Mutations in an antibody Fv against thiazole synthase

Target, thiazole synthase from Cyanobacteriota (possibly a single domain): MTSSASTVQIQVNGEPHTCSAPITLPQLLEQLGFNPRLVAVEYNGEILHRQFWPQTHIQGGDRLEVVTIVGGG

Starting Fv, with heavy and light chains each numbered sequentially: VH: QVQLVQSGAEVKKPGSSVKVSCKASGGNFRYYTIHWVRQAPGQGLEWIGRIVPYFDKTNYNQKFKGRATITADKSTSTAYMELSSLRSEDTAVYYCARVNSRKRGTLDYWGQGTLVTVSS VL: QIQLTQSPSSLSASVGDRVTITCSASSSVNNIYWYQQKPGKAPKAWIYYTSNLASGVPSRFSGSGSGTDYTLTISSLQPEDFATYYCQQFDYSPYTFGGGTKVEIK

In silico complex, binder last:
């Protein structure tokens, strides 16, 4: 079964980003090069706890702040 | 329901400081971004900055660099905005506003506003 | 920083008129948010992400646009629509608002 795909524009850490929908938050984090175990996410101005990430589908206009919870590189 | 209640009006002299409080109720204060916006009499809206209480992370409009300090006290669910070196052009109504994450971070919940008047 | 220019700065129209307010950005933005403010009150979120109506906003309101040019349209103006409308960009810090458009009912 073929799903419909589209390009959406979002903001990550204050920078514009384009990604192909449908995409979930964990998939987006991986594509952006984040280690999901090492970050916390503020999704549209709300802290989004990790248990909710797999069900979070990225939509156009979404705003993410991705914060490393362990010092990185 | 989310409610933001701000401290009362203040009259200040040039060169002094003001600290406006914004007490939140009806939500999980520490998980939501709080913005501060002001409106001079008869004028439009101007963004001052924001804080994410959970991270204690702030971002400021560069116009207010060095003069504005935004803080949050998670134990009392209260955000603060302090503006120093006040000038007459800082006379405005100061609002706190909380985002609505289901509306792409739109400023959906507003305090009643705090009038700060700066005059000699 | 991104400057938002609203046009007109004020207008006067009759009940039932179609009203269009424009918001022009100094450089491209992804989306525009709109707020309604009545005298003596805090702003209310009105339209988010260019075209989505906030809760309780009547269907006579619509938003559209892309790039640098955005509009808020009221298809049939009602007396309760008397207010000042502000656009906002939320893509690039510092987040900025337009100068406002005051809508008056004749």
């Amino acid at each position: 079964m073929t799903s419909s795909a589209s390009t959406v524009q979002i903001q990550v850490n204050g920078e514009p980003h384009t990604c192909s929908a449908p995409i979930t938050l964990p998939q987006l984090l991986e594509q952006l090069g984040f280690n999901p175990r090492l970050v916390a996410v503020e999704y549209n101005g709300e802290i989004l706890h990790r248990q909710f990430w797999p069900q979070t589908h990225i939509q156009g206009g979404d705003r993410l702040e991705v914060v490393t919870i362990v010092g990185g590189g | 329901q989310v409610q933001l209640v701000q401290s009362g009006a203040e009259v200040k002299k040039p060169g002094s400081s003001v600290k406006v409080s914004c007490k939140a109720s009806g939500g999980n204060f520490r998980y939501y971004t709080i913005h501060w916006v002001r409106q001079a009499p008869g004028q439009g809206l101007e963004w001052i900055g924001r804080i994410v209480p959970y991270f204690d992370k702030t971002n400021y409009n560069q116009k207010f660099k060095g003069r504005a300090t935004i803080t949050a006290d998670k134990s009392t669910s209260t955000a603060y905005m302090e503006l120093s070196s006040l000038r007459s052009e800082d006379t405005a109504v100061y609002y706190c506003a909380r985002v609505n994450s289901r509306k792409r971070g739109t400023l959906d919940y507003w305090g009643q506003g705090t009038l700060v008047t700066v005059s000699s | 920083q991104i400057q938002l220019t609203q046009s007109p700065s004020s207008l006067s129209a009759s009940v039932g008129d179609r009203v269009t307010i424009t918001c022009s950005a100094s450089s491209s933005v992804n989306n525009i948010y709109w707020y309604q403010q009545k005298p003596g009150k805090a702003p209310k979120a009105w339209i988010y992400y260019t075209s989505n109506l906030a809760s309780g906003v009547p269907s006579r309101f619509s938003g559209s646009g892309s790039g640098t040019d955005y509009t808020l349209t009221i298809s049939s103006l009602q007396p309760e629509d008397f207010a000042t409308y502000y656009c906002q960009q939320f893509d690039y810090s510092p987040y900025t608002f337009g100068g406002g458009t005051k809508v008056e009912i004749k």

All structures and binding outcomes described here were predicted by computation, and none was measured in the laboratory.

1. Heavy V52N, in CDR-H2, was predicted to boost binding. The valine had only rested against target E42, whereas the asparagine formed a hydrogen bond with it. A small polar side chain probably suited this carboxylate better than a hydrophobic one. The variant became the baseline, the design on which further mutations were made and judged.

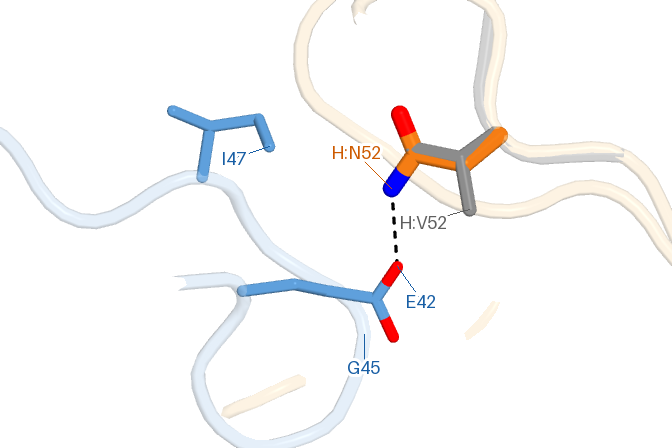
Heavy V52N, with the old side chain in gray, the new one in orange, and target E42, G45 and I47 in blue. Each close-up shows one of several predicted models, with close polar atoms joined by dashes; the text follows the consensus of the predictions, so the two can differ.

2. Heavy R102K, in CDR-H3, was predicted to be neutral. Neither arginine nor lysine held a steady contact with the target, and the exchange preserved the positive charge. Light N30 gained packing against target Q9 without evident benefit, and the baseline was unchanged.

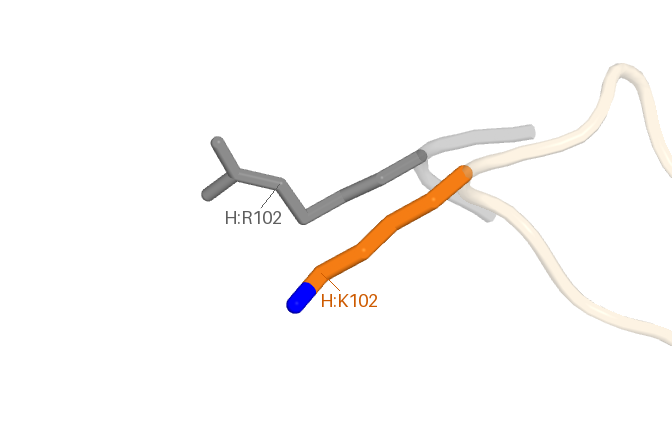
Heavy R102K, with no target residue near enough to be drawn.

3. Heavy G105R, in CDR-H3, scored far below the baseline and was dropped. The glycine had only grazed target N44. The variant could not be placed reliably on the target, so its contacts were unknown. The loop may have lacked room for a long side chain, or may have needed the backbone freedom of glycine.

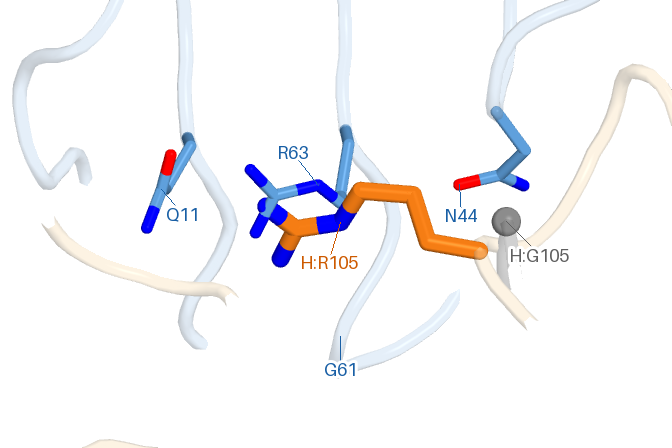
Heavy G105R laid onto the earlier design's pose, with target Q11, N44, G61 and R63.

4. For heavy R104P, also in CDR-H3, the predicted effect was strongly negative. The arginine had formed a salt bridge with target D62, hydrogen-bonded to target Q59 and the G60 backbone, and lain against target G61. The proline variant gave no trustworthy binding arrangement and was discarded. Proline restricts the backbone and lacks an amide hydrogen, so it may have distorted the loop.

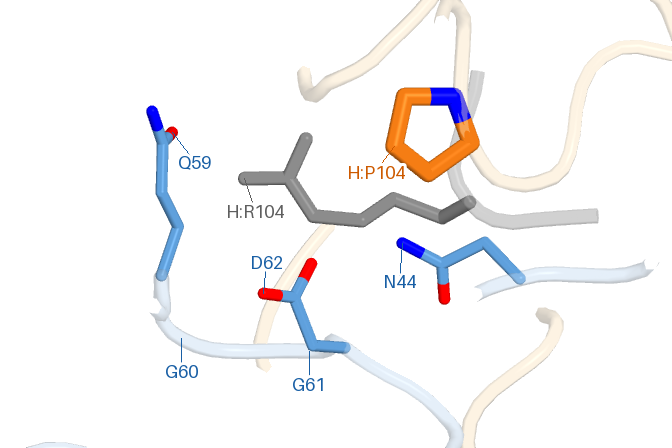
Heavy R104P beside target N44, Q59, G60, G61 and D62.

5. Heavy R30E, in CDR-H1, scored level with the baseline and was not kept. Neither residue engaged the target consistently, which probably explained why even a charge reversal was tolerated. Light N30 again picked up packing against target Q9.

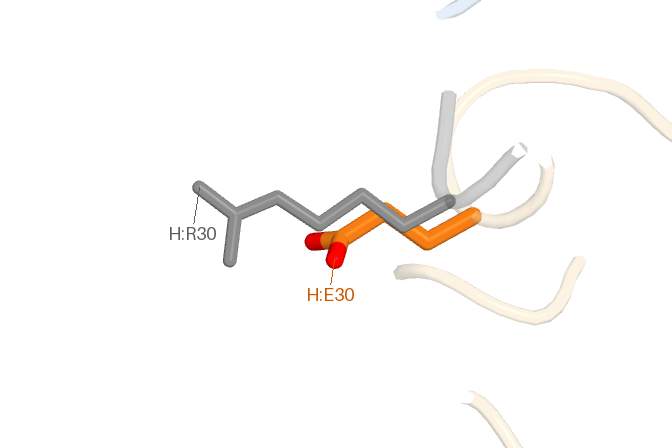
Heavy R30E, with no target residue within drawing distance.

6. Heavy Y32W, in CDR-H1, was predicted to diminish binding sharply. The tyrosine had both packed against target E46 and hydrogen-bonded to it. With tryptophan, the modelled complex was too uncertain to interpret. The larger ring, which has no hydroxyl, plausibly could not reproduce that fit to the glutamate, and tyrosine was retained.

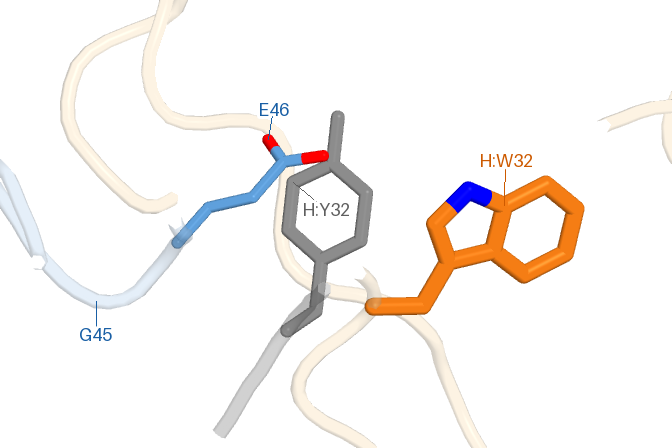
Heavy Y32W with target G45 and E46.

7. Heavy R104L made no appreciable difference to predicted binding. Leucine kept the packing against target G61 but gave up the salt bridge to target D62 and the hydrogen bonds to target Q59 and G60. Meanwhile, the backbone of light F90 gained a hydrogen bond to target Q11. Either the arginine's polar contacts contributed little overall or the new bond offset their loss. The baseline stayed as it was.

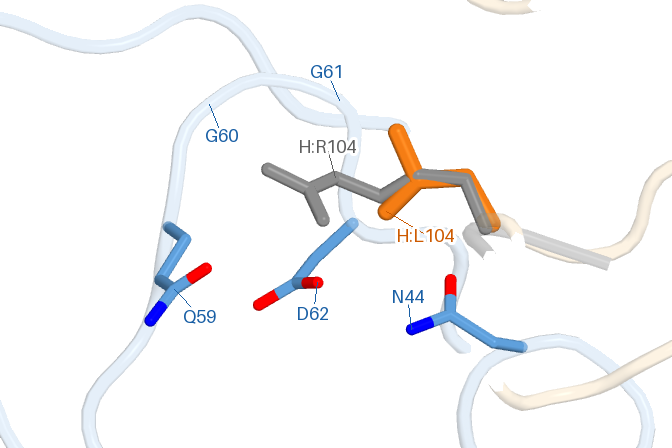
Heavy R104L near target N44, Q59, G60, G61 and D62.

8. Light F90S, in CDR-L3, was predicted to be deleterious. The phenylalanine had lain against target R63 while its backbone hydrogen-bonded to that residue. Serine still formed a hydrogen bond there but lost the packing, and heavy R104 shifted its own packing from target G61 to Q59. An aromatic ring offers an arginine a broad surface that serine probably could not replace. The mutation was not carried forward.

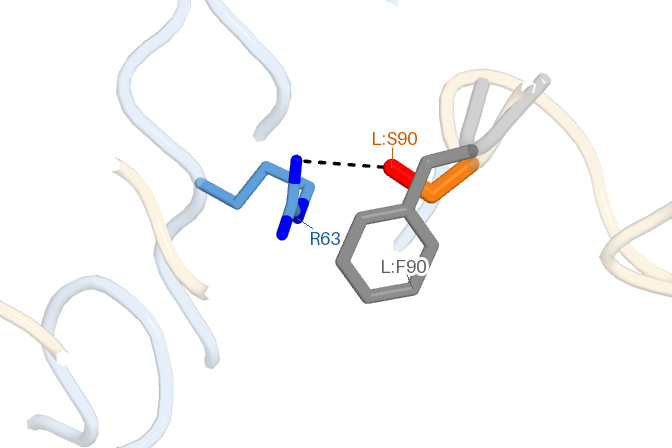
Light F90S next to target R63.

9. Heavy T33S, in CDR-H1, scored above the baseline. Serine preserved the hydrogen bond to target E42, along with the packing and backbone-to-backbone bond at target G45, though a further bond to the G45 backbone disappeared. Heavy N52 now packed against target E42, and the heavy G105 backbone bonded to target R63. Heavy R104 traded its contacts with target G60 and G61 for packing against Q59, while heavy S101 stopped packing against target N44. Removing the methyl group may have let the neighboring loops settle more favorably. The mutation joined heavy V52N in the baseline.

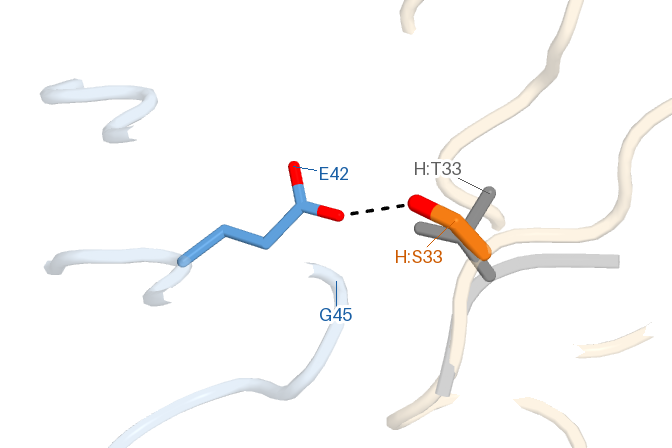
Heavy T33S with target E42 and G45.

10. The predicted effect of heavy S33F was large and negative. Phenylalanine kept the backbone bond to target G45 and pressed against target E42 and G45, but could not hydrogen-bond to the glutamate. The salt bridges from heavy R50 to target E42 and from heavy K57 to target E65 were lost, as was the packing of heavy N52. The ring probably crowded this polar cluster, and new contacts from heavy S101 to target Y43 and N44 did not compensate. Serine stayed.

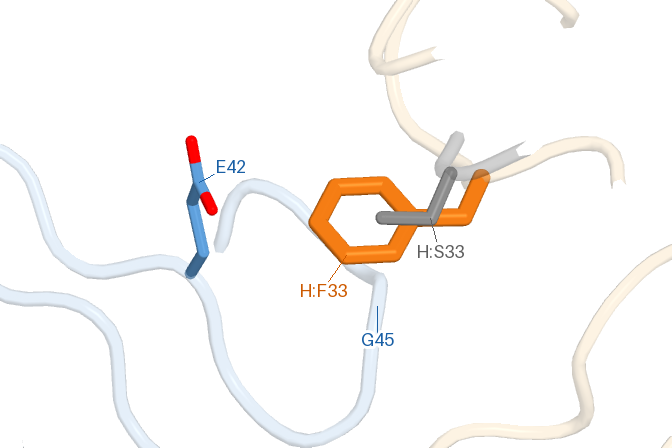
Heavy S33F with target E42 and G45.

11. Heavy S101Y, in CDR-H3, was predicted to diminish binding and was set aside. The serine had packed against target E46 and hydrogen-bonded to it. Tyrosine lay against both target Y43 and E46 but made no such bond. The extra surface did not help, perhaps because the site suited a compact side chain.

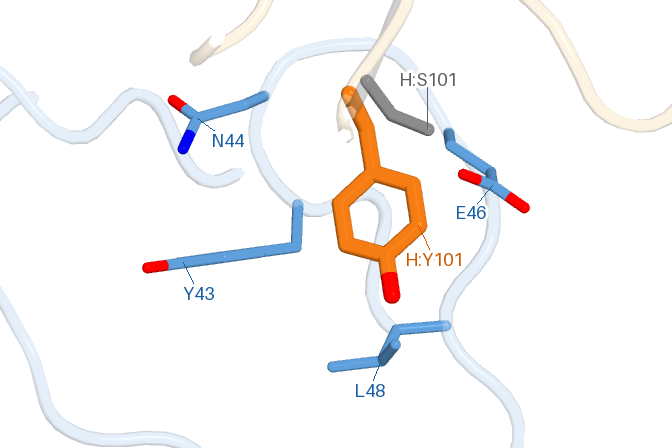
Heavy S101Y among target Y43, N44, E46 and L48.

12. Heavy R104T scored below the baseline and was rejected. The arginine had packed against target Q59 and paired with target D62, whereas threonine found no lasting contact. Heavy S101 also lost its hold on target E46, and heavy S33 its packing against target G45, although heavy R102 reached target Y43 and E46 and heavy F55 reached target V41. Since leucine had been tolerated, the missing salt bridge was an unlikely sole cause. Threonine branches close to the backbone and may have reshaped the loop.

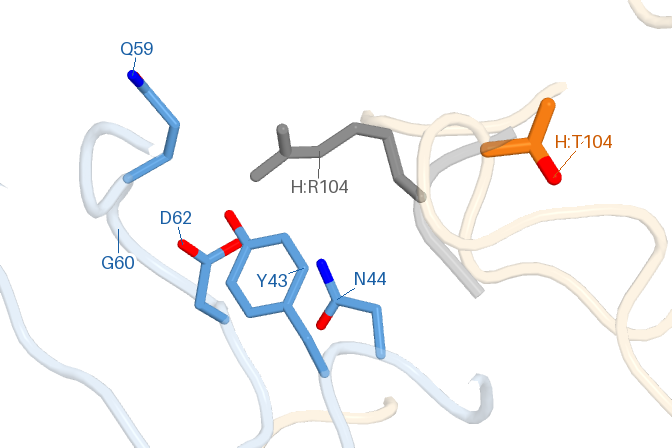
Heavy R104T near target Y43, N44, Q59, G60 and D62.

13. Heavy S101N was predicted to be deleterious. Like serine, asparagine touched target E46 and hydrogen-bonded to it, so the contacts did not explain the result. Together with the tyrosine variant, it suggested a preference for a small residue here, and serine was kept.

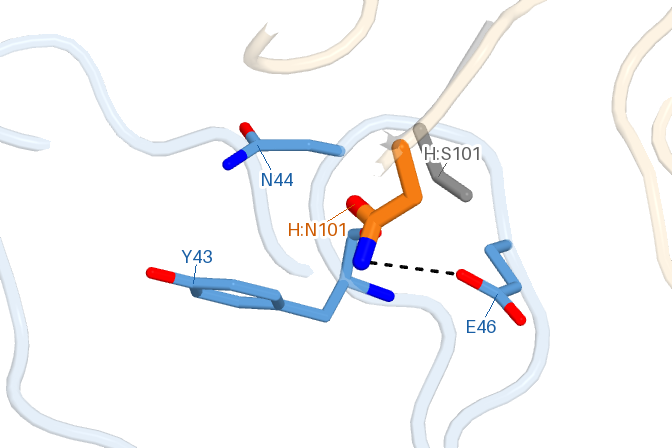
Heavy S101N with target Y43, N44 and E46.

14. For heavy R104G, the predicted effect was positive. The arginine's contacts with target Q59 and D62 gave way to a hydrogen bond from the glycine backbone to target R63, a partner that heavy G105 released. Heavy S33 regained the further bond to the target G45 backbone, and heavy S101 added packing against target Y43 and a backbone bond to target N44. Heavy R50 lost its salt bridge to target E65, and light N30 a bond to the target Q9 backbone. Glycine's flexibility probably let the loop fit more closely, and this variant became the baseline.

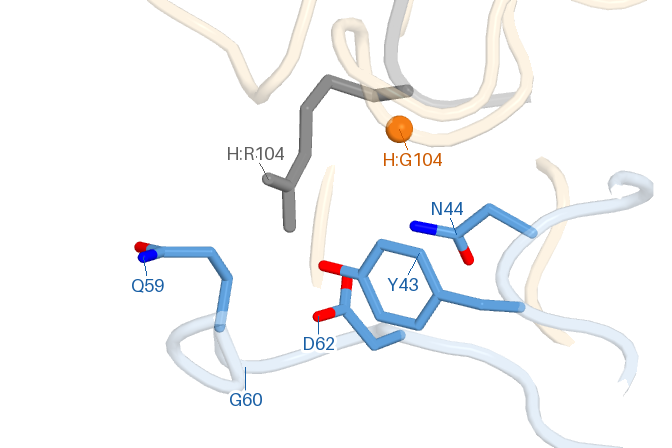
Heavy R104G near target Y43, N44, Q59, G60 and D62.

15. Heavy G104M scored far below the baseline. Methionine lost the backbone bond to target R63 and only brushed target N44, D62 and R63. Heavy S33 lost packing and a hydrogen bond at target G45, and heavy S101 left target Y43. New contacts from light F90 to target Q11 and from light Y92 to target P16 did not make up for this. Restoring a side chain seemed to undo the fit that glycine had allowed, and the mutation was dropped.

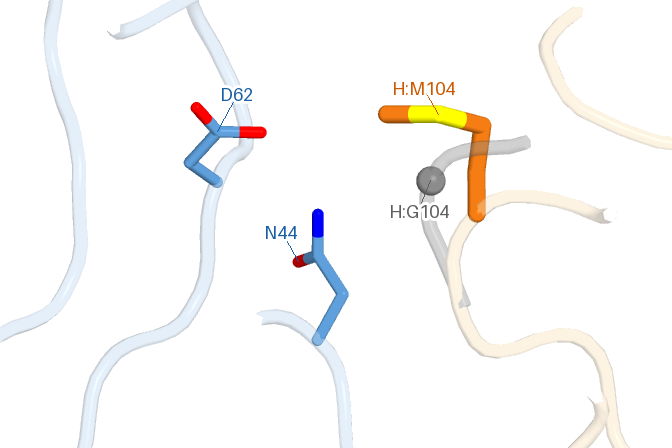
Heavy G104M beside target N44 and D62.

The best design carried heavy T33S/V52N/R104G. It scored far above the starting Fv, and its interface was predicted with confidence.

Final sequence: VH: QVQLVQSGAEVKKPGSSVKVSCKASGGNFRYYSIHWVRQAPGQGLEWIGRINPYFDKTNYNQKFKGRATITADKSTSTAYMELSSLRSEDTAVYYCARVNSRKGGTLDYWGQGTLVTVSS VL: QIQLTQSPSSLSASVGDRVTITCSASSSVNNIYWYQQKPGKAPKAWIYYTSNLASGVPSRFSGSGSGTDYTLTISSLQPEDFATYYCQQFDYSPYTFGGGTKVEIK

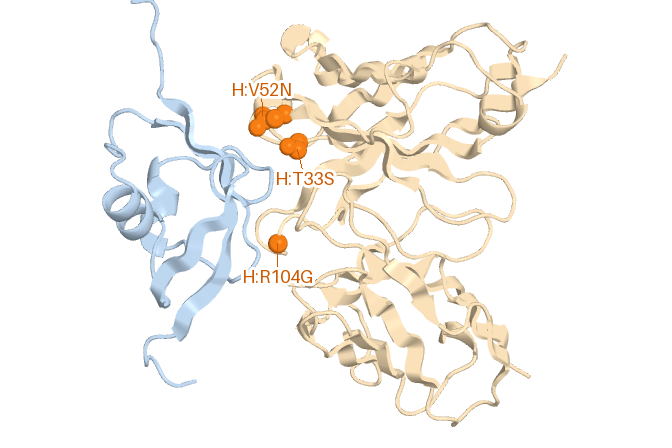
The whole final complex, with the target in pale blue, the binder in pale orange and the side chains that differ from the start as orange spheres.

The predictions favored small polar residues facing target E42 and G45, namely serine at heavy 33 and asparagine at heavy 52. Nearby, heavy R50 and K57 supplied positive charges for target E42 and E65. Target E46 was best served by the hydroxyl-bearing heavy Y32 and S101. Aromatic residues provided much of the packing: heavy Y31, Y54 and F55 gathered around target I47, though they were never varied, and light F90 met target R63, where serine fared worse.

In CDR-H3, the predictions favored glycine at heavy 104 and 105, apparently because loop shape mattered more than a salt bridge to target D62. The changes to avoid were added bulk at heavy 32, 33, 101 or 105, and proline, threonine or methionine at heavy 104. Heavy 30 and 102 made no steady contact when mutated, and each tolerated the one replacement tried without a predicted gain.